# Fitting an antibody to a DUF3173 surface

How can an antibody cover a surface where greasy side chains lie among charged and polar ones? Shielding hydrophobic groups from water is generally favorable, but polar groups buried alongside them need new partners. This is the problem posed by the helices and loops of the target, a DUF3173 domain-containing protein from Lactobacillales.

Target sequence: MQSSVVTKEELIRMGFRPNQAKTILHEARQIMVKNGKKYWANPRLQVAPRAIIEDVILGIPLDKGDNDDCN

Starting antibody Fv: VH: QVQLQQSGPRLVRPSQTLSLTCAISGDSVSNTNVIWSWIRQSPSRGLEWLGRTYYHPRWRDDYAVSVKSRITVNPDTSRNQFTLQLNSVTPEDTALYYCARLVLESGDILGNIMYWGQGTLVTVSS VL: QSALTQPASVSGSPGQSITISCTGTSSQSNLLYEVSWYQQHPDKAPKVLLYEASKRPSGVSSRFSGSKSGNTASLTISGLQAEDQADYHCSSQLNSRTRVFGGGTKLTVL

In silico complex, binder last:
């Protein structure tokens, strides 16, 4: 069961370097702000939406093992 | 300078397996910032994305629904290449096949820059 | 059948500007966050012109520009030249696992 938000540590476990992870999180939050979701403008936030990171920024799923519907 | 060199047979009989190879120079097939893809082109369907393989954080693959039951894309780290296998081909699989390198930009640039191999025309007929 | 719709053909005269559109279907509203454009001359592999909707790789003329608004991306070619006569393809992601191409646009320079 995966969270709807992603942490810097999760991205580092996926193999991203720390600065890459920070940039990915920042860009995902900025996309939310551009779409009118002002909550994400908070500079102290340490997380970002999983769906934006996977579908918009990366174009690959984050590691949750198996992406089959049965699992 | 990254280059993709394709090889494989140009004629395949119906019901057989189409196998193509894409050799990589100037990069590693295990580069964690790159996705290795196969795309084909026919007059009737235009460009059609078939599938991909990549290493992030482990080897993963994804396939287009239209071919998912018949396709395999495999990396070969020892030869620095990746392959396409498409099983049970029919004349409708006749197409110009391309391998492609799609760069996952991180840090300064977020985007997908795709570079293409030279293409291999594969004809499926008796 | 393509999830991305392009006009089948466009034409223009040398020196003019032309624009090619790429529109996602309403069921795939996220298709246009990352958009790439490719130029393909006859008997040649496609070549990247733009990525991230508007960014040019090194070596691509500034005559090629791109934009994205809502569910539509646009490629604009200014100062049209005879060598611009080619097929043009847009591409975007359907989701985190798949990409898709538009049907392609044949540009004729008259």
């Amino acid at each position: 069961m995966q969270s709807s938000v992603v942490t810097k540590e999760e991205l580092i476990r996926m193999g991203f370097r720390p600065n890459q992870a920070k940039t990915i999180l920042h860009e995902a939050r900025q996309i939310m702000v551009k779409n009118g979701k002002k909550y994400w403008a908070n500079p102290r936030l340490q997380v970002a939406p999983r769906a934006i990171i996977e579908d918009v920024i990366l174009g690959i799923p984050l590691d949750k093992g198996d992406n089959d519907d049965c699992n | 300078q990254v280059q993709l060199q394709q090889s494989g047979p140009r004629l395949v009989r119906p019901s057989q397996t189409l196998s193509l190879t894409c050799a990589i120079s100037g990069d590693s097939v295990s580069n964690t910032n790159v996705i290795w893809s196969w795309i084909r082109q026919s007059p009737s369907r235009g460009l059609e994305w078939l599938g991909r393989t990549y290493y992030h954080p482990r080897w993963r693959d994804d396939y287009a629904v239209s071919v998912k039951s018949r396709i395999t894309v495999n990396p070969d780290t020892s030869r620095n290449q990746f392959t396409l296998q498409l099983n049970s081909v029919t004349p409708e699989d006749t197409a110009l096949y391309y391998c492609a390198r799609l760069v996952l930009e991180s840090g300064d640039i977020l985007g997908n820059i795709m570079y293409w191999g030279q293409g291999t025309l594969v004809t499926v007929s008796s | 059948q393509s999830a991305l719709t392009q006009p089948a053909s466009v034409s223009g005269s040398p020196g003019q500007s032309i624009t090619i559109s790429c529109t996602g279907t309403s069921s795939q509203s996220n298709l246009l966050y990352e958009v790439s454009w490719y130029q393909q001359h006859p008997d040649k592999a496609p070549k990247v012109l733009l990525y991230e909707a508007s960014k040019r790789p090194s070596g691509v003329s500034s005559r090629f520009s791109g934009s994205k608004s809502g569910n539509t991306a646009s490629l604009t070619i200014s100062g049209l030249q005879a060598e611009d006569q080619a097929d043009y393809h847009c591409s975007s992601q359907l989701n985190s696992r798949t990409r898709v191409f538009g049907g392609g646009t044949k540009l004729t320079v008259l």

All structures and outcomes here are computed rather than measured. Numbering runs sequentially along each chain, following no antibody scheme. Each trial edits the best design so far, called the reference, and is compared with it. The first reference is the starting Fv, which has no reliable predicted placement on the target.

## Trial 1

What follows from H to R at heavy-chain position 56, together with Q to N at light-chain position 93?

The pair outperforms the start in silico by a wide margin. The Fv now takes a defined pose, with light-chain N93 against target G59 and heavy-chain R56 grazing target I60. The shorter amide may fit better beside the exposed backbone of a glycine, but this trial cannot divide the credit. Both edits enter the reference.

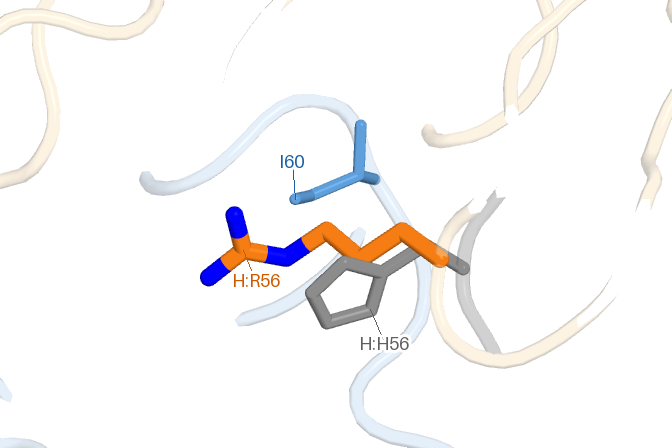
H to R at heavy-chain position 56 near target I60, with the old side chain in gray overlaid on the new pose, the new one in orange and the target in blue. Each close-up shows one of several predicted models, with close polar atoms joined by dashes; the text goes by what most predictions agree on, which may be fewer bonds.

## Trial 2

How does R to F at light-chain position 97 fare?

It underperforms badly in silico. The variant has no dependable pose, although light-chain R97 makes no lasting target contact in the reference. Contacts do not explain this result; the arginine may support the shape of CDR-L3. The reference stands.

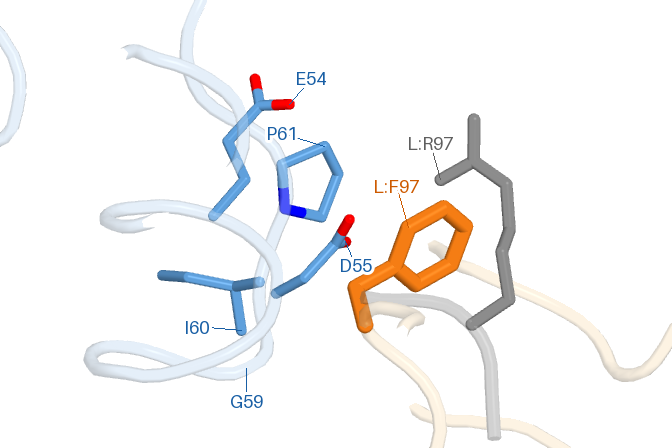
R to F at light-chain position 97, with target E54, D55 and I60.

## Trial 3

What does S to T at light-chain position 96 do?

This variant greatly underperforms the reference in silico and is dropped. Light-chain S96 lies against target E54, D55 and I60, hydrogen bonding to D55 through both backbone and side chain. Threonine keeps a hydroxyl, yet no convincing pose emerges. Its branching next to the backbone may disturb the loop's geometry.

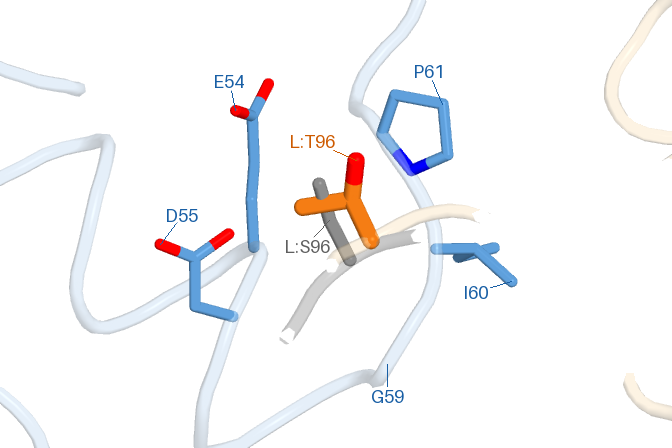
S to T at light-chain position 96, beside target E54, D55 and I60.

## Trial 4

What is the effect of Y to G at heavy-chain position 54?

In silico, glycine underperforms severely, so tyrosine stays. Heavy-chain Y54, in CDR-H2, rests on target I60, and without it the Fv cannot be placed reliably. Glycine probably removes hydrophobic cover from the isoleucine and may also loosen the antibody loop.

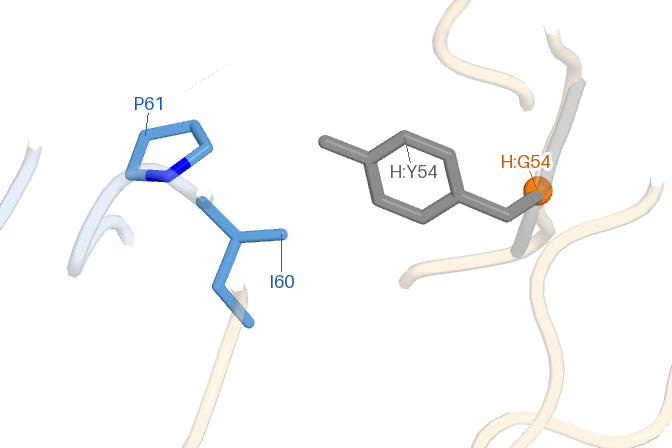
Y to G at heavy-chain position 54, overlaid on the reference pose with target I60 and P61.

## Trial 5

Where does R to Y at heavy-chain position 52 rank?

Far below the reference: it underperforms sharply in silico and is discarded. Heavy-chain R52 hydrogen bonds to the backbone of target G59, whereas the tyrosine variant has no settled pose. A rigid ring plausibly cannot put a donor where flexible arginine does.

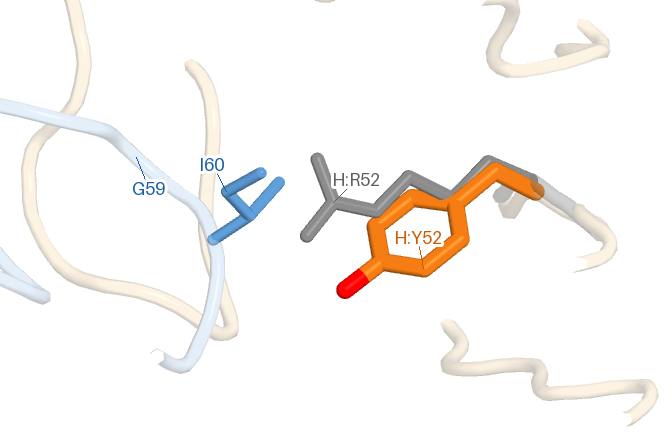
R to Y at heavy-chain position 52, overlaid on the reference pose with target G59 and I60.

## Trial 6

What happens with R to I at heavy-chain position 60 plus G to R at heavy-chain position 107?

The combination underperforms in silico, and neither edit is kept. Heavy-chain R60 contacts target P61 and forms a salt bridge with target D63; isoleucine does neither. In CDR-H3, a backbone hydrogen bond from G107 to target Q20 gives way to an arginine pressed against target R17, another positive charge. Elsewhere, light-chain Y33 loses its hydrogen bond to target E27, while heavy-chain R56 reaches target K64. The lost attraction, the new repulsion or both could be responsible.

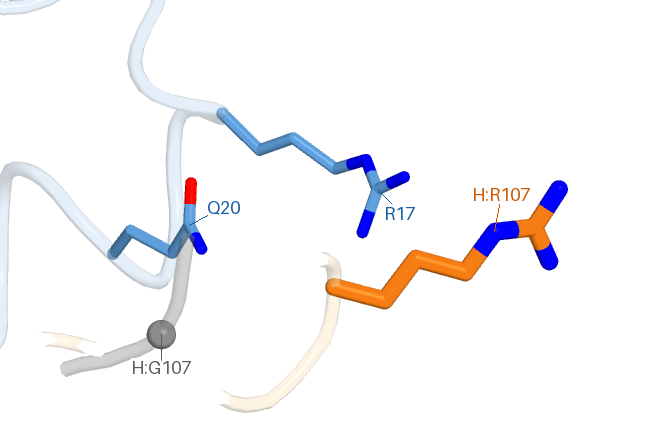
G to R at heavy-chain position 107 near target R17 and Q20, with the old binder overlaid on the new pose.

## Trial 7

How does S to W at light-chain position 96 compare?

Tryptophan underperforms by a large margin in silico, leaving the reference unchanged. No trustworthy pose remains. The indole may be too broad and rigid for the spot where serine hydrogen bonds to target D55.

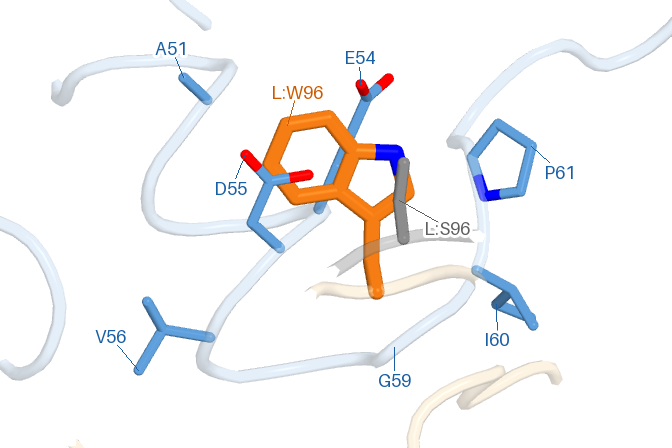
S to W at light-chain position 96, overlaid on the reference pose with target E54, D55, I60 and P61.

## Trial 8

What comes of R to Y at heavy-chain position 56 with I to Y at heavy-chain position 109?

Together they underperform in silico and are set aside. Heavy-chain Y56 touches more than arginine does, meeting target M14, I60 and K64 and hydrogen bonding to the M14 backbone. However, heavy-chain Y109 gives up isoleucine's faint contacts with target T23, E27 and I57, and heavy-chain R60 leaves target P61. These losses may outweigh the local gain, though neither edit can be blamed alone.

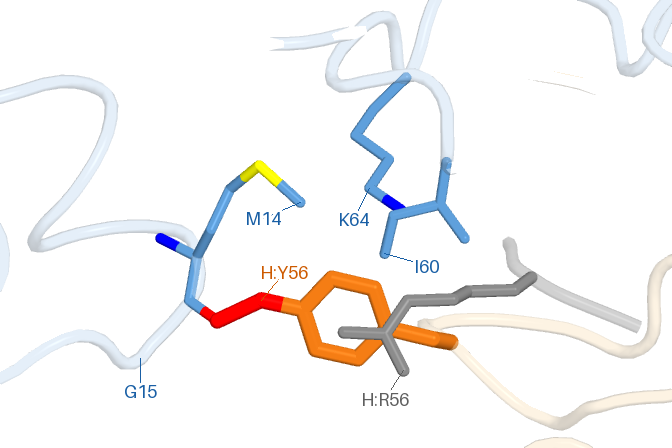
R to Y at heavy-chain position 56, with target M14, G15, I60 and K64.

## Trial 9

What results from Y to V at light-chain position 33 and S to R at light-chain position 96?

The variant roughly ties the reference in silico and is not adopted. Light-chain V33 still meets target I31 and V56, but loses tyrosine's contact with I57 and hydrogen bond to E27. Light-chain R96 keeps the backbone bond to target D55 and adds salt bridges to E54 and D55, so a long side chain can fit here. Meanwhile, light-chain K68 approaches the like-charged target K34, and heavy-chain R60 comes off target P61. Gains and losses may cancel.

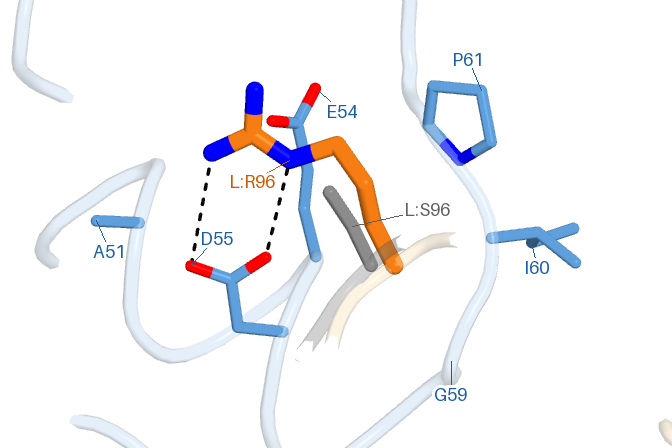
S to R at light-chain position 96, with target E54, D55, I60 and P61.

## Trial 10

How does the design respond to R to G at heavy-chain position 56?

It underperforms in silico, so arginine remains. Glycine loses the glancing contact with target I60, and heavy-chain R60 again parts from target P61. Heavy-chain R56 thus seems to matter beyond its own slight contact, perhaps by helping to position CDR-H2.

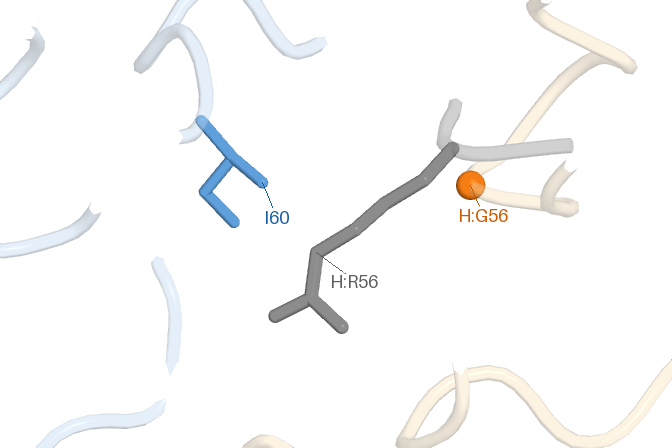
R to G at heavy-chain position 56, near target I60.

## Trial 11

What does E to F at light-chain position 34 bring?

Phenylalanine outperforms glutamate in silico and joins the reference. Light-chain E34, in CDR-L1, only brushes target V56 and I57, whereas the ring settles against both and against target I31. Heavy-chain E105 gains contacts with target F16 and Q20, and heavy-chain L110 with target T23, although light-chain Y33 lets go of target E27 and V56. The benefit could come from added packing or from removing a charge beside a hydrophobic patch.

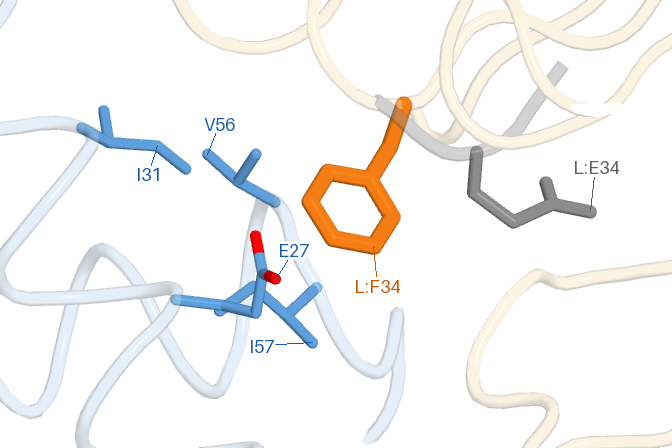
E to F at light-chain position 34, with target E27, I31, V56 and I57.

## Trial 12

And what of E to F at heavy-chain position 105?

This edit outperforms the reference in silico and is carried forward. Heavy-chain E105 lies against target F16 and Q20, hydrogen bonding to the latter. Phenylalanine forfeits that bond but extends the packing to target T23 and I24, a largely nonpolar surface that probably suits a ring better than a carboxylate. Heavy-chain L110 loses contact with those same two residues. Heavy-chain N33, R56 and R58 gain, respectively, a hydrogen bond to target Q20, contact with target M14 and a salt bridge to target D63.

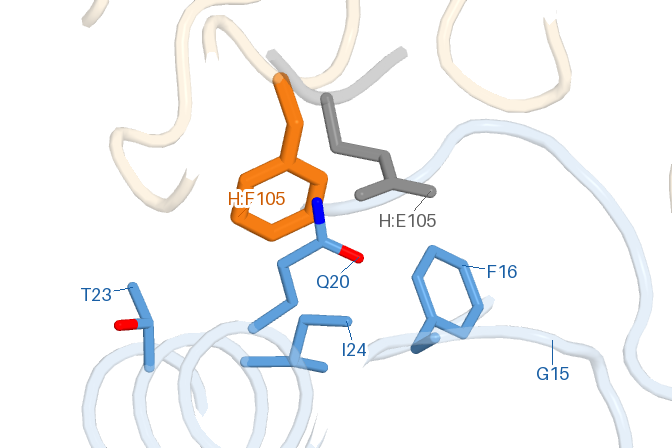
E to F at heavy-chain position 105, with target F16, Q20, T23 and I24.

## Trial 13

What follows from F to G at light-chain position 34?

The two run about level in silico, and the reference keeps phenylalanine. Of the ring's contacts with target I31, V56 and I57, only a faint touch on V56 remains. Light-chain L31 and N93 also lose their packing against target V56 and G59, respectively. Since this costs so little, the gain in trial 11 probably owes more to removing glutamate than to adding a ring.

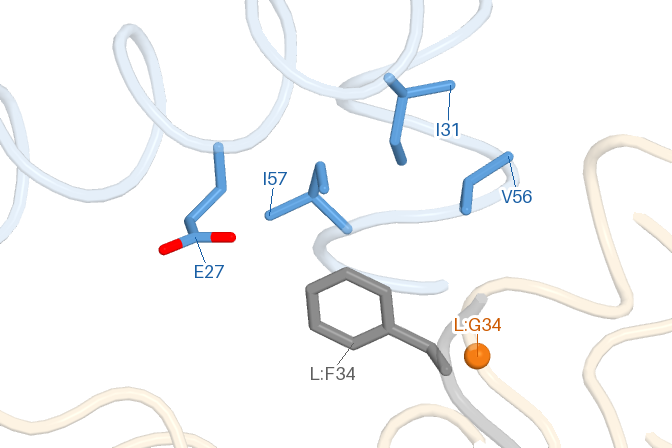
F to G at light-chain position 34, with target E27, I31, V56 and I57.

## Trial 14

How does G to Q at heavy-chain position 107 turn out?

Glutamine performs much like glycine in silico, so the reference is unchanged. Both hydrogen bond to target Q20 through the backbone, which requires no particular side chain. There appears to be room here, suggesting that any harm from arginine in trial 6 has more to do with charge than with losing glycine.

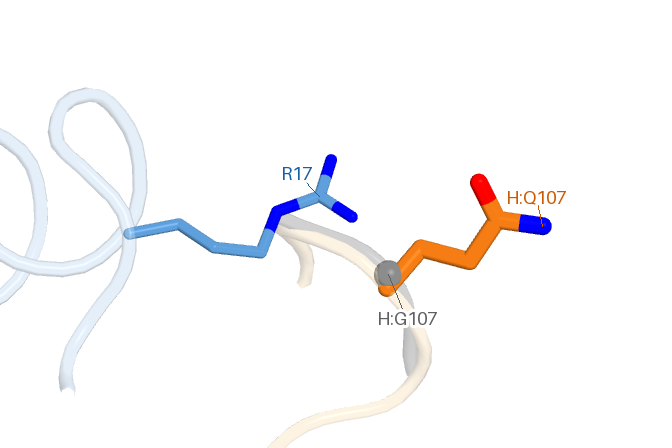
G to Q at heavy-chain position 107, near target R17.

## Trial 15

What is the result of L to G at heavy-chain position 104 with S to H at light-chain position 96?

The pair underperforms in silico and is not kept. Light-chain H96 preserves serine's contacts and adds a side-chain hydrogen bond to target D55. Heavy-chain G104 loses leucine's marginal contacts with target L58 and I60, which heavy-chain F105 now reaches. Heavy-chain N33 loses its bond to target Q20, and heavy-chain R56 its hold on target M14 and G15. Leucine may brace the heavy-chain loops, but the edits are not tested separately.

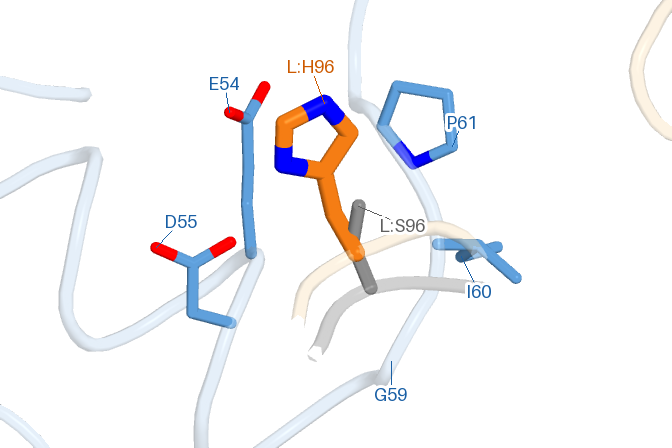
S to H at light-chain position 96, with target E54, D55, I60 and P61.

## The resulting design and what the target asks of it

The best design overall comes from trial 12 and far outperforms the start in silico. It carries H to R at heavy-chain position 56, E to F at heavy-chain position 105, E to F at light-chain position 34 and Q to N at light-chain position 93. Its interface is predicted with confidence.

Final sequence: VH: QVQLQQSGPRLVRPSQTLSLTCAISGDSVSNTNVIWSWIRQSPSRGLEWLGRTYYRPRWRDDYAVSVKSRITVNPDTSRNQFTLQLNSVTPEDTALYYCARLVLFSGDILGNIMYWGQGTLVTVSS VL: QSALTQPASVSGSPGQSITISCTGTSSQSNLLYFVSWYQQHPDKAPKVLLYEASKRPSGVSSRFSGSKSGNTASLTISGLQAEDQADYHCSSNLNSRTRVFGGGTKLTVL

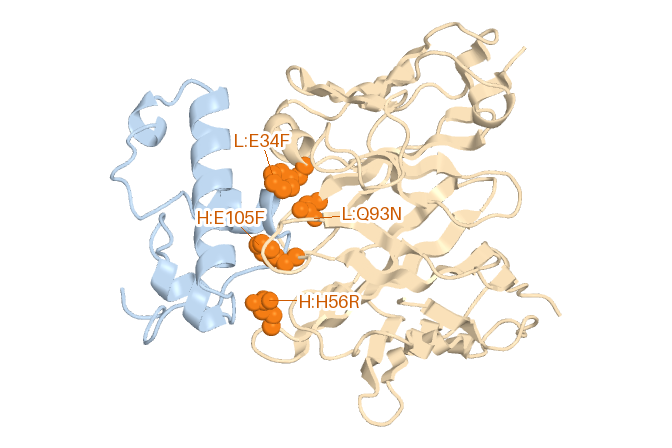
The final complex, with the target in pale blue, the binder in pale orange and side chains that differ from the start as orange spheres.

The predictions favor uncharged residues over the target's hydrophobic patches. Phenylalanine suits heavy-chain position 105, against target F16, T23 and I24. At light-chain position 34, facing target I31, V56 and I57, phenylalanine and glycine serve about equally.

Along the target loop from G59 to D63, they favor an aromatic heavy-chain Y54 on I60, surrounded by arginines. Heavy-chain R52 bonds to the loop's backbone, R58 and R60 pair with target D63, and R56 reaches the nearby backbone of target M14 and G15. Light-chain N93 and S96 add small polar residues beside target G59 and D55, and light-chain R97 is preferred to phenylalanine despite having no steady contact.

The predictions disfavor glutamate at either hydrophobic patch, glycine at heavy-chain positions 54 and 56, tyrosine at heavy-chain position 52, and threonine or tryptophan at light-chain position 96. Less certainly, they also argue against placing a positive charge beside target R17.